# Side-chain swaps in a nanobody against a YgjP-like protein

The target was a YgjP-like metallopeptidase domain-containing protein.

Target sequence: MSSLIYLQGYPESLLSQVRTLIEQQRLAEVIHQRYPSAHGITSDKALYDYALDIKNQALRNAPPLNKVIYDSKIKVMKHALGLHTAISRVQGGKLKAKAEIRVATIFRQAPEAFLRMIVVHELAHIKEKDHNKAFYQLCCHMEPQYHQLEFDTRLWLTAQALEGHAG

Starting nanobody, numbered sequentially along the chain: DVQLQESGGGSVQAGGSLTLSCTASGLNRGLSFMGWYRQAPGKERELIATINFEGTTSYKDSVQGRFIITRDNTGDNTKSTVTLQMNRLKPEDTAVYYCNTYDLSTRKETWGQGTRVTVSS

All structures and outcomes were computed predictions, and none was confirmed by experiment.

(1) The first mutant, F33L, replaced a binder CDR1 ring that rested against target L14, Q17, L21 and F151. The swap appeared detrimental to predicted binding. The mutant could not be placed reliably on the target, perhaps because leucine covered this largely hydrophobic patch less fully.

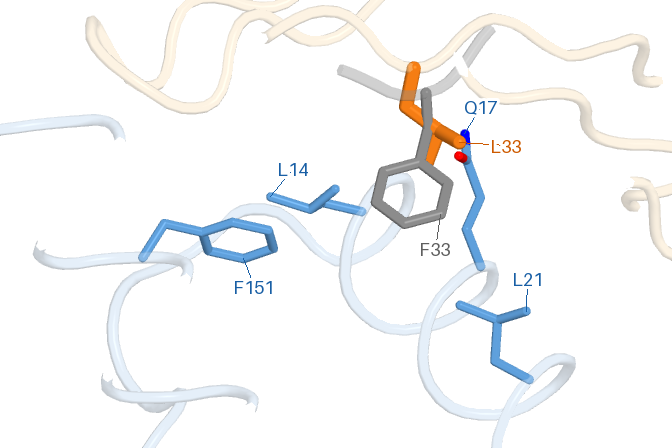
F33L overlaid on the earlier pose, with the old side chain gray, the new one orange and target L14, Q17, L21 and F151 blue. The close-ups each come from a single predicted structure, whose polar contacts are dashed; the discussion ignores those that don't recur across predictions.

(2) F33R exchanged the same ring for a long, charged side chain. Here the swap lowered predicted binding. No dependable binding mode emerged, and burying a charge among the target's leucines was probably costly.

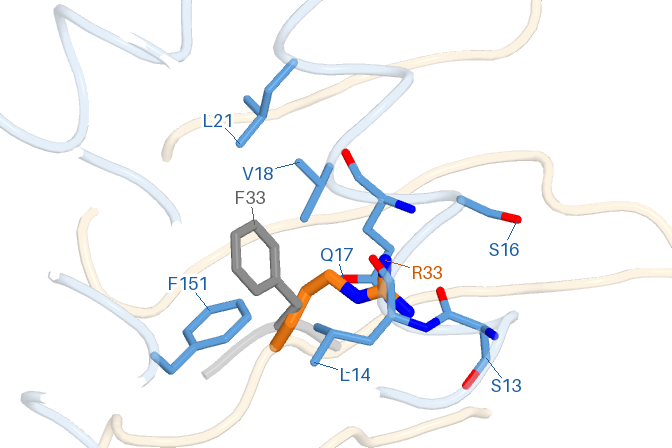
F33R overlaid on the earlier pose, near target L14, Q17, V18, L21 and F151.

(3) N28Q/F53Q altered CDR1 N28, which grazed target Q148, and CDR2 F53, which had no stable partner. With both in place, the modelled binder plausibly bound better, and it became the running best. Neither glutamine engaged the target consistently, so local contacts did not explain the gain. Elsewhere, binder Y37 and T56 gained hydrogen bonds to target Q17 and Q33, respectively.

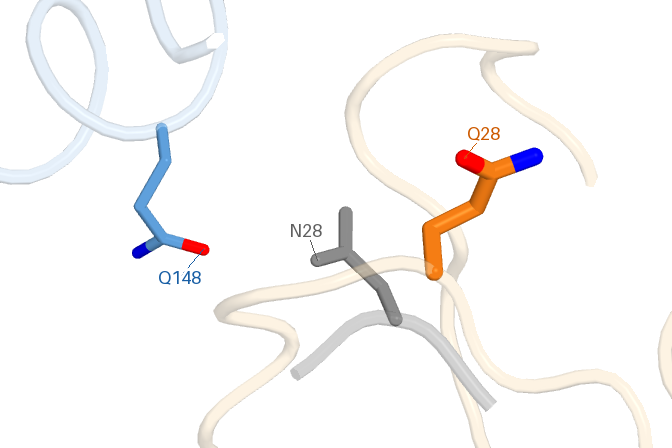
N28Q beside target Q148.

(4) F33G removed the side chain lying against target Q17, L21 and F151. The predicted result was a large setback. The mutant had no reliable placement, presumably because glycine left the patch uncovered and loosened CDR1.

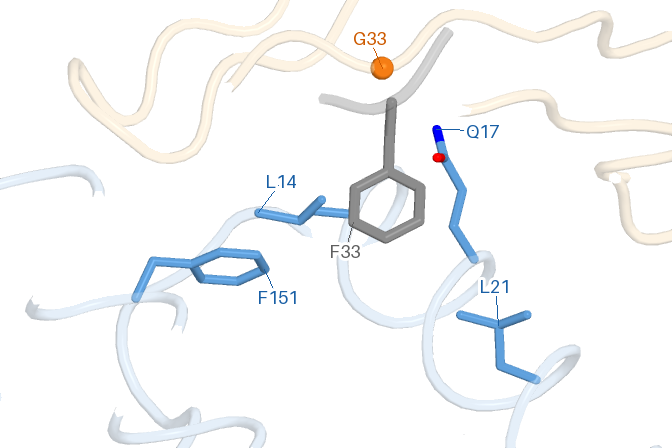
F33G overlaid on the earlier pose, with target L14, Q17, L21 and F151.

(5) N100S shortened a CDR3 residue that lightly touched target S13 and Q17. The mutant was predicted to bind about as strongly as the running best and was not kept. Serine made no lasting contact. Binder Y37 lost hydrogen bonds to target S13 and Q17, possibly offset by new ones from binder T50 and T56 to target Q17 and R26.

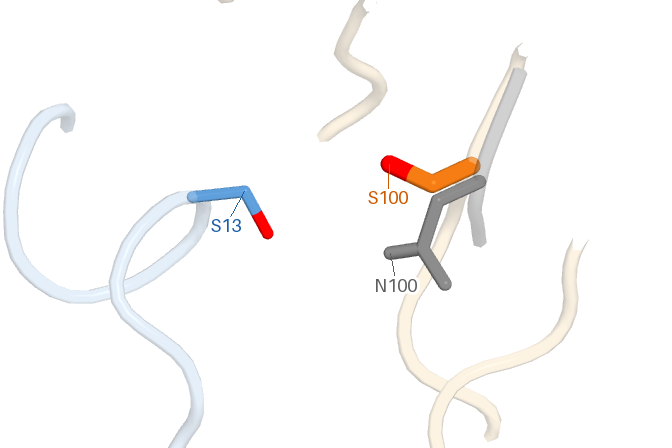
N100S near target S13, with the old binder overlaid on the new pose.

(6) M34D put an acid at a CDR1 position that only brushed target Q17. With it, the binder was expected to bind much as before, and methionine stayed. Aspartate found no steady partner and binder T56 lost its bond to target Q33, but position 34 seemed to contribute little directly.

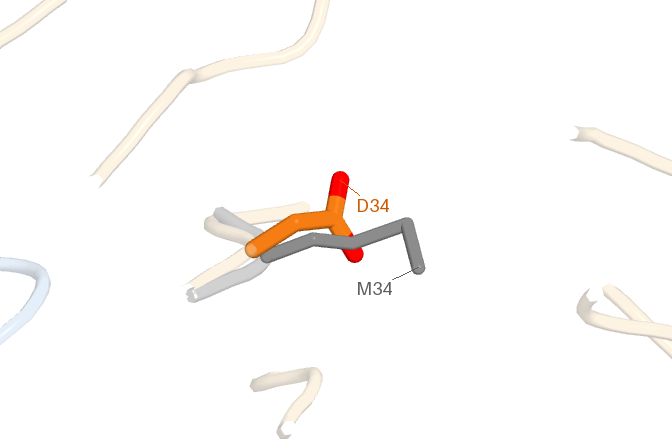
M34D, with the old binder overlaid on the new pose and no target residue close enough to draw.

(7) N100V replaced the asparagine near target S13 and Q17 with a branched, nonpolar residue. It appeared detrimental to predicted binding. Valine made no stable contact, the pose shifted, and binder R107 gained a salt bridge to target E150. Binder Y37 lost the same bonds as with the tolerated serine, so the shift or the lost polarity was a likelier cause.

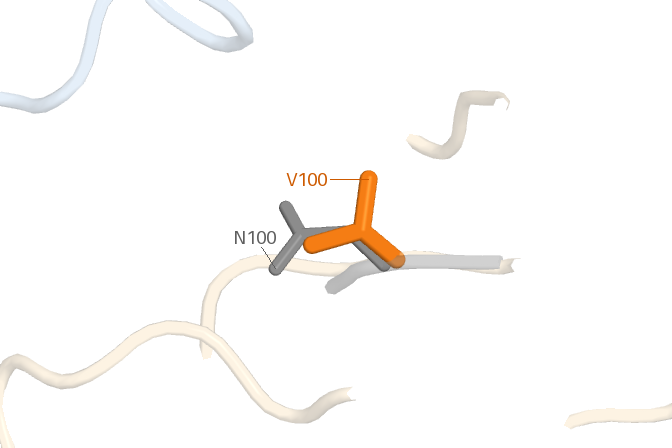
N100V, with the old binder overlaid on the new pose and no target residue in range.

(8) Q53F restored the original CDR2 phenylalanine where glutamine had no regular target contact. Here predicted binding held steady, and Q53 was retained. The ring also found no partner. Since this mutant differed from the start only by N28Q, that swap probably accounted for the earlier gain.

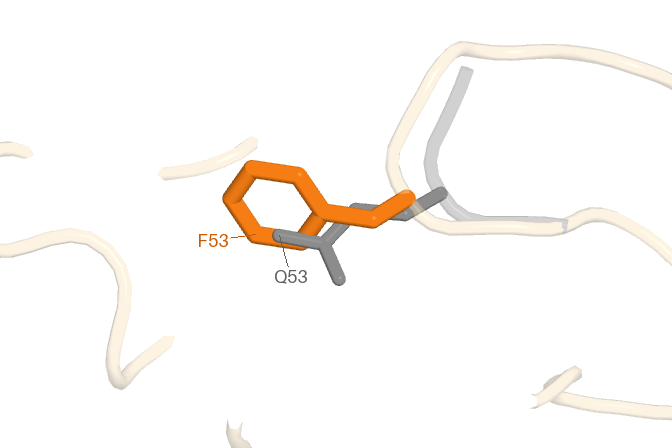
Q53F, with no target residue close enough to draw.

(9) E54I replaced a CDR2 glutamate in marginal contact with target R34. With isoleucine in place, the modelled binder plausibly bound better and became the running best. I54 settled against target V30 and Q33, suggesting that nonpolar packing suited this helix better than a loosely engaged charge. Binder Q28 and R29 also gained contacts, while Y37 lost some.

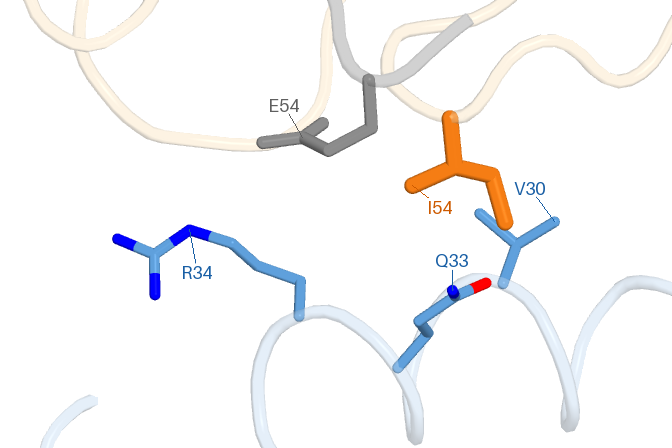
E54I with target V30, Q33 and R34.

(10) F33I placed a branched aliphatic residue where the ring now met target L14, Q17, L21, F151 and L155. This was a large predicted setback. No trustworthy pose resulted, and as with leucine, hydrophobicity alone apparently could not replace the flat ring.

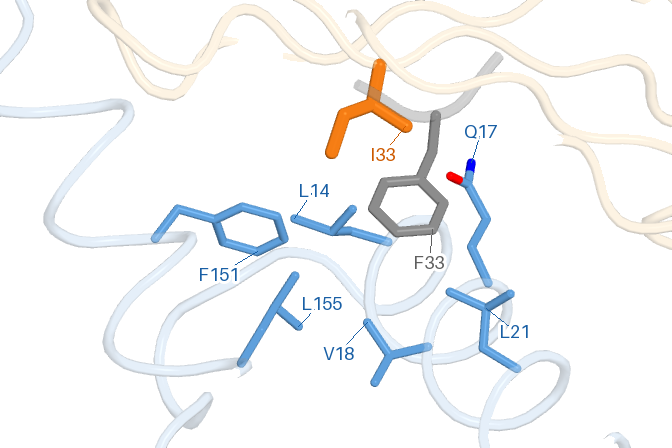
F33I among target L14, Q17, V18, L21, F151 and L155.

(11) L31K changed a CDR1 leucine that lay against target V30, I31, R34, D152 and L155, with backbone hydrogen bonds to target Q148 and D152. The mutant was predicted to bind less strongly than the running best. Lysine merely skimmed target Q148 and formed no salt bridge with D152, so it probably gave up nonpolar packing for little return.

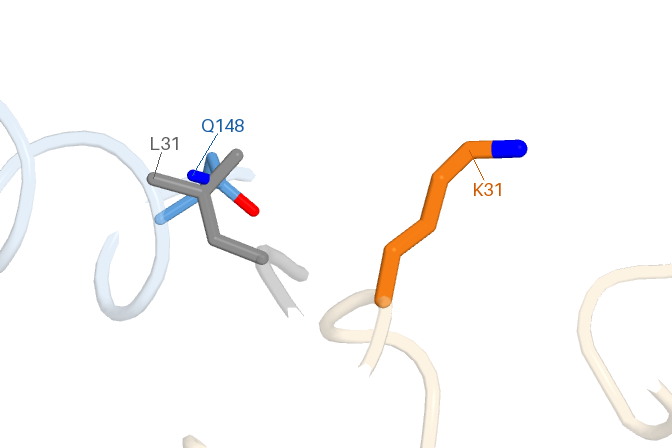
L31K near target Q148, with the old binder overlaid on the new pose.

(12) L31W enlarged the same well-packed leucine. With it, the binder was expected to bind far less avidly. Tryptophan still reached target V30, R34, F151 and L155 and hydrogen-bonded to D152, but binder Q28 and R29 lost contacts. Its bulk may have strained the loop, although the contacts did not explain so large a drop.

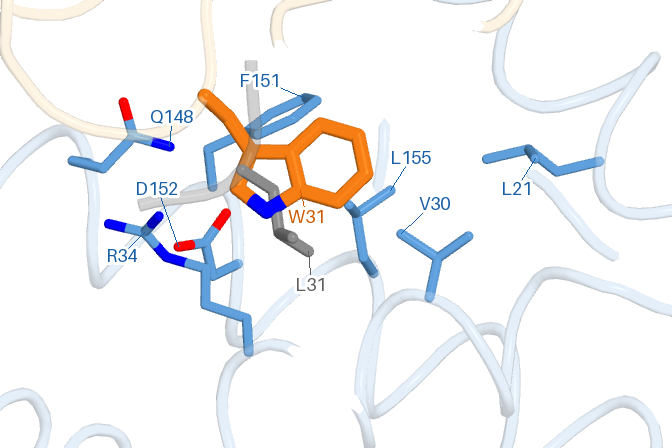
L31W among target V30, R34, Q148, F151, D152 and L155.

(13) G30V/R107F changed a CDR1 glycine lying loosely by target R34, Y35, Q148 and D152, and a CDR3 arginine resting on target Y136 and H147. The pair appeared highly detrimental to predicted binding. The complex could not be modelled with confidence. Valine may have crowded CDR1, or phenylalanine may have fitted poorly, but the effects were not separated.

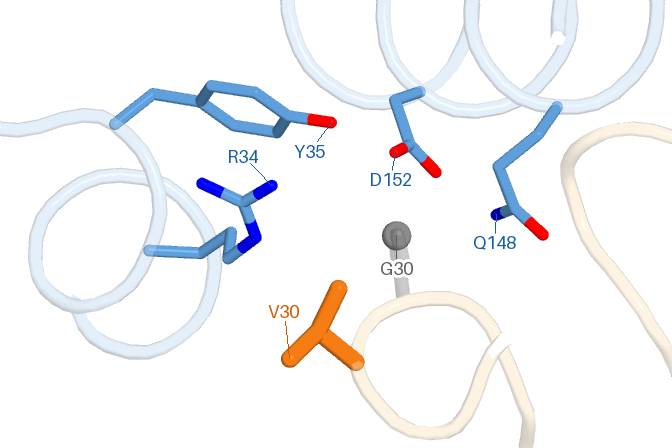
G30V overlaid on the earlier pose, with target R34, Y35, Q148 and D152.

(14) N52H replaced a CDR2 asparagine that just reached target L21 and V30. Here the swap raised predicted binding and was carried forward. Histidine leaned on target V30, its ring probably offering a broader packing surface. Binder Y37 and L47 regained contact with target S13 and S16, while binder Q28 and R29 lost contacts.

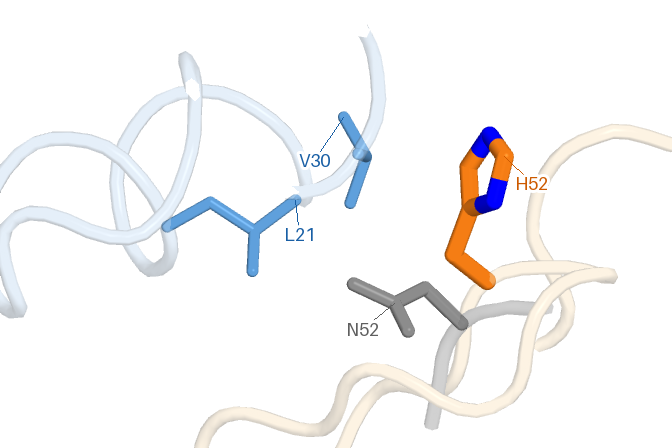
N52H with target L21 and V30.

(15) F33Y added a hydroxyl to the ring seated among target L14, Q17, V18, L21 and F151. The prediction was a large setback. Tyrosine kept only L14 and F151 as partners, and binder T50, H52 and I54 lost contacts too. The site seemed too snug and nonpolar for the added group.

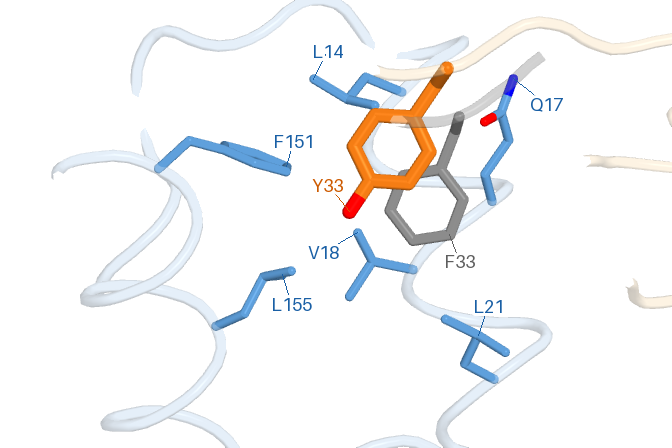
F33Y among target L14, Q17, V18, L21, F151 and L155.

(16) S105H enlarged a CDR3 serine that grazed target H147. The mutant was predicted to bind more strongly than the running best and replaced it. Histidine made only glancing contact with target C140 and H147, and binder R107 lost a hydrogen bond to target Y136, leaving the gain unexplained.

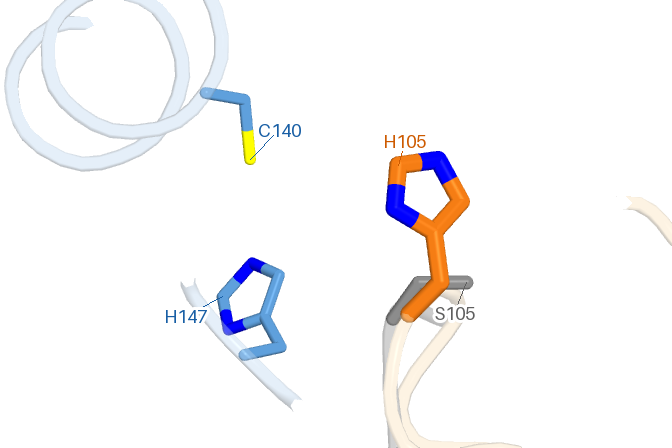
S105H with target C140 and H147.

(17) G35S/Y102A altered CDR1 G35, whose backbone hydrogen-bonded to target Q17, and CDR3 Y102, which covered target Y10, P11 and L14. With both swaps, the binder was expected to bind far less avidly. Serine still bonded to Q17, whereas alanine scarcely reached P11 and L14, and binder F33 lost target L21. Removing the ring was a plausible cause, but neither swap was tested alone.

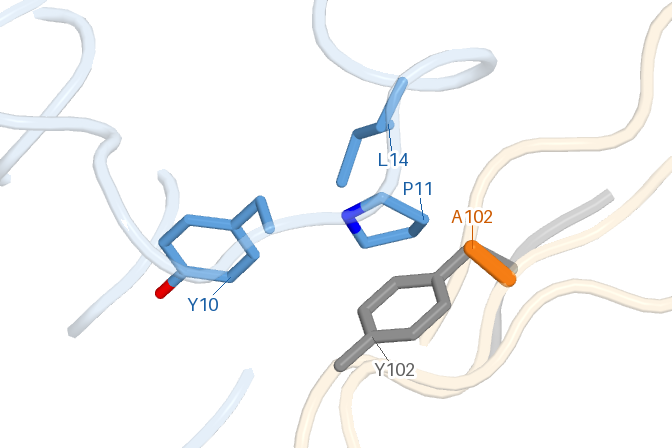
Y102A with target Y10, P11 and L14.

(18) S32Y enlarged a CDR1 serine that sat against target F151. It appeared inconsequential for predicted binding and was not kept. Tyrosine contacted target Q148, F151 and D152, with a hydrogen bond to D152. Binder S58 meanwhile lost its hydrogen bonding to target T20, which may have cancelled any benefit.

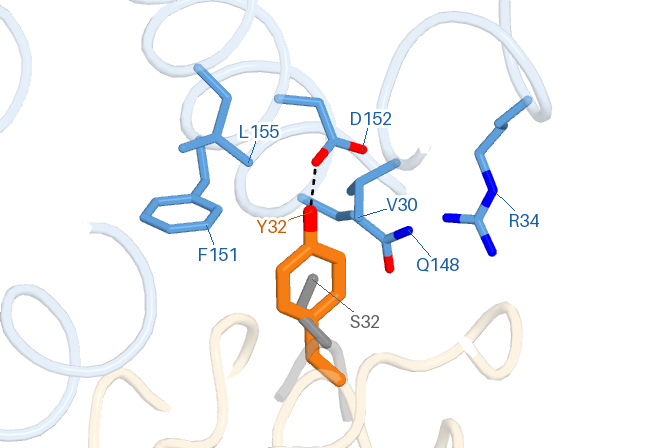
S32Y with target Q148, F151, D152 and their neighbours.

The best design overall was mutant 16, carrying N28Q/N52H/F53Q/E54I/S105H. It ranked far above the start in predicted binding, and its interface was modelled with confidence.

Final sequence: DVQLQESGGGSVQAGGSLTLSCTASGLQRGLSFMGWYRQAPGKERELIATIHQIGTTSYKDSVQGRFIITRDNTGDNTKSTVTLQMNRLKPEDTAVYYCNTYDLHTRKETWGQGTRVTVSS

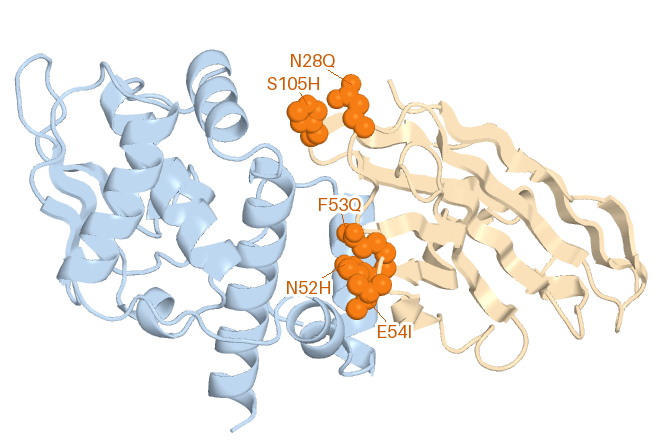
The final complex, with the target pale blue, the binder pale orange and side chains that differ from the start as orange spheres.

Against this target, the predictions favored phenylalanine at binder position 33, seated among target L14, Q17, V18, L21 and F151. They also favored side chains able to pack against the helix around target V30, namely histidine at binder position 52 and isoleucine at 54. Binder H105, and probably Q28, helped for unclear reasons. In the final model, binder Y102 and L104 covered the area around target Y10, while binder Y37, T50, S58 and N100 supplied hydrogen bonds along the helix from target S13 to Q24.

The predictions disfavored every replacement tried for binder F33, even tyrosine. At binder position 31, leucine was preferred to a charged or bulkier residue, although it was not among the final model's main contacts. Position 100 fared better with a small polar residue than with valine. The pairs G30V/R107F and G35S/Y102A were strongly disfavored, so the cautious choice was to keep both glycines, R107 and the Y102 ring.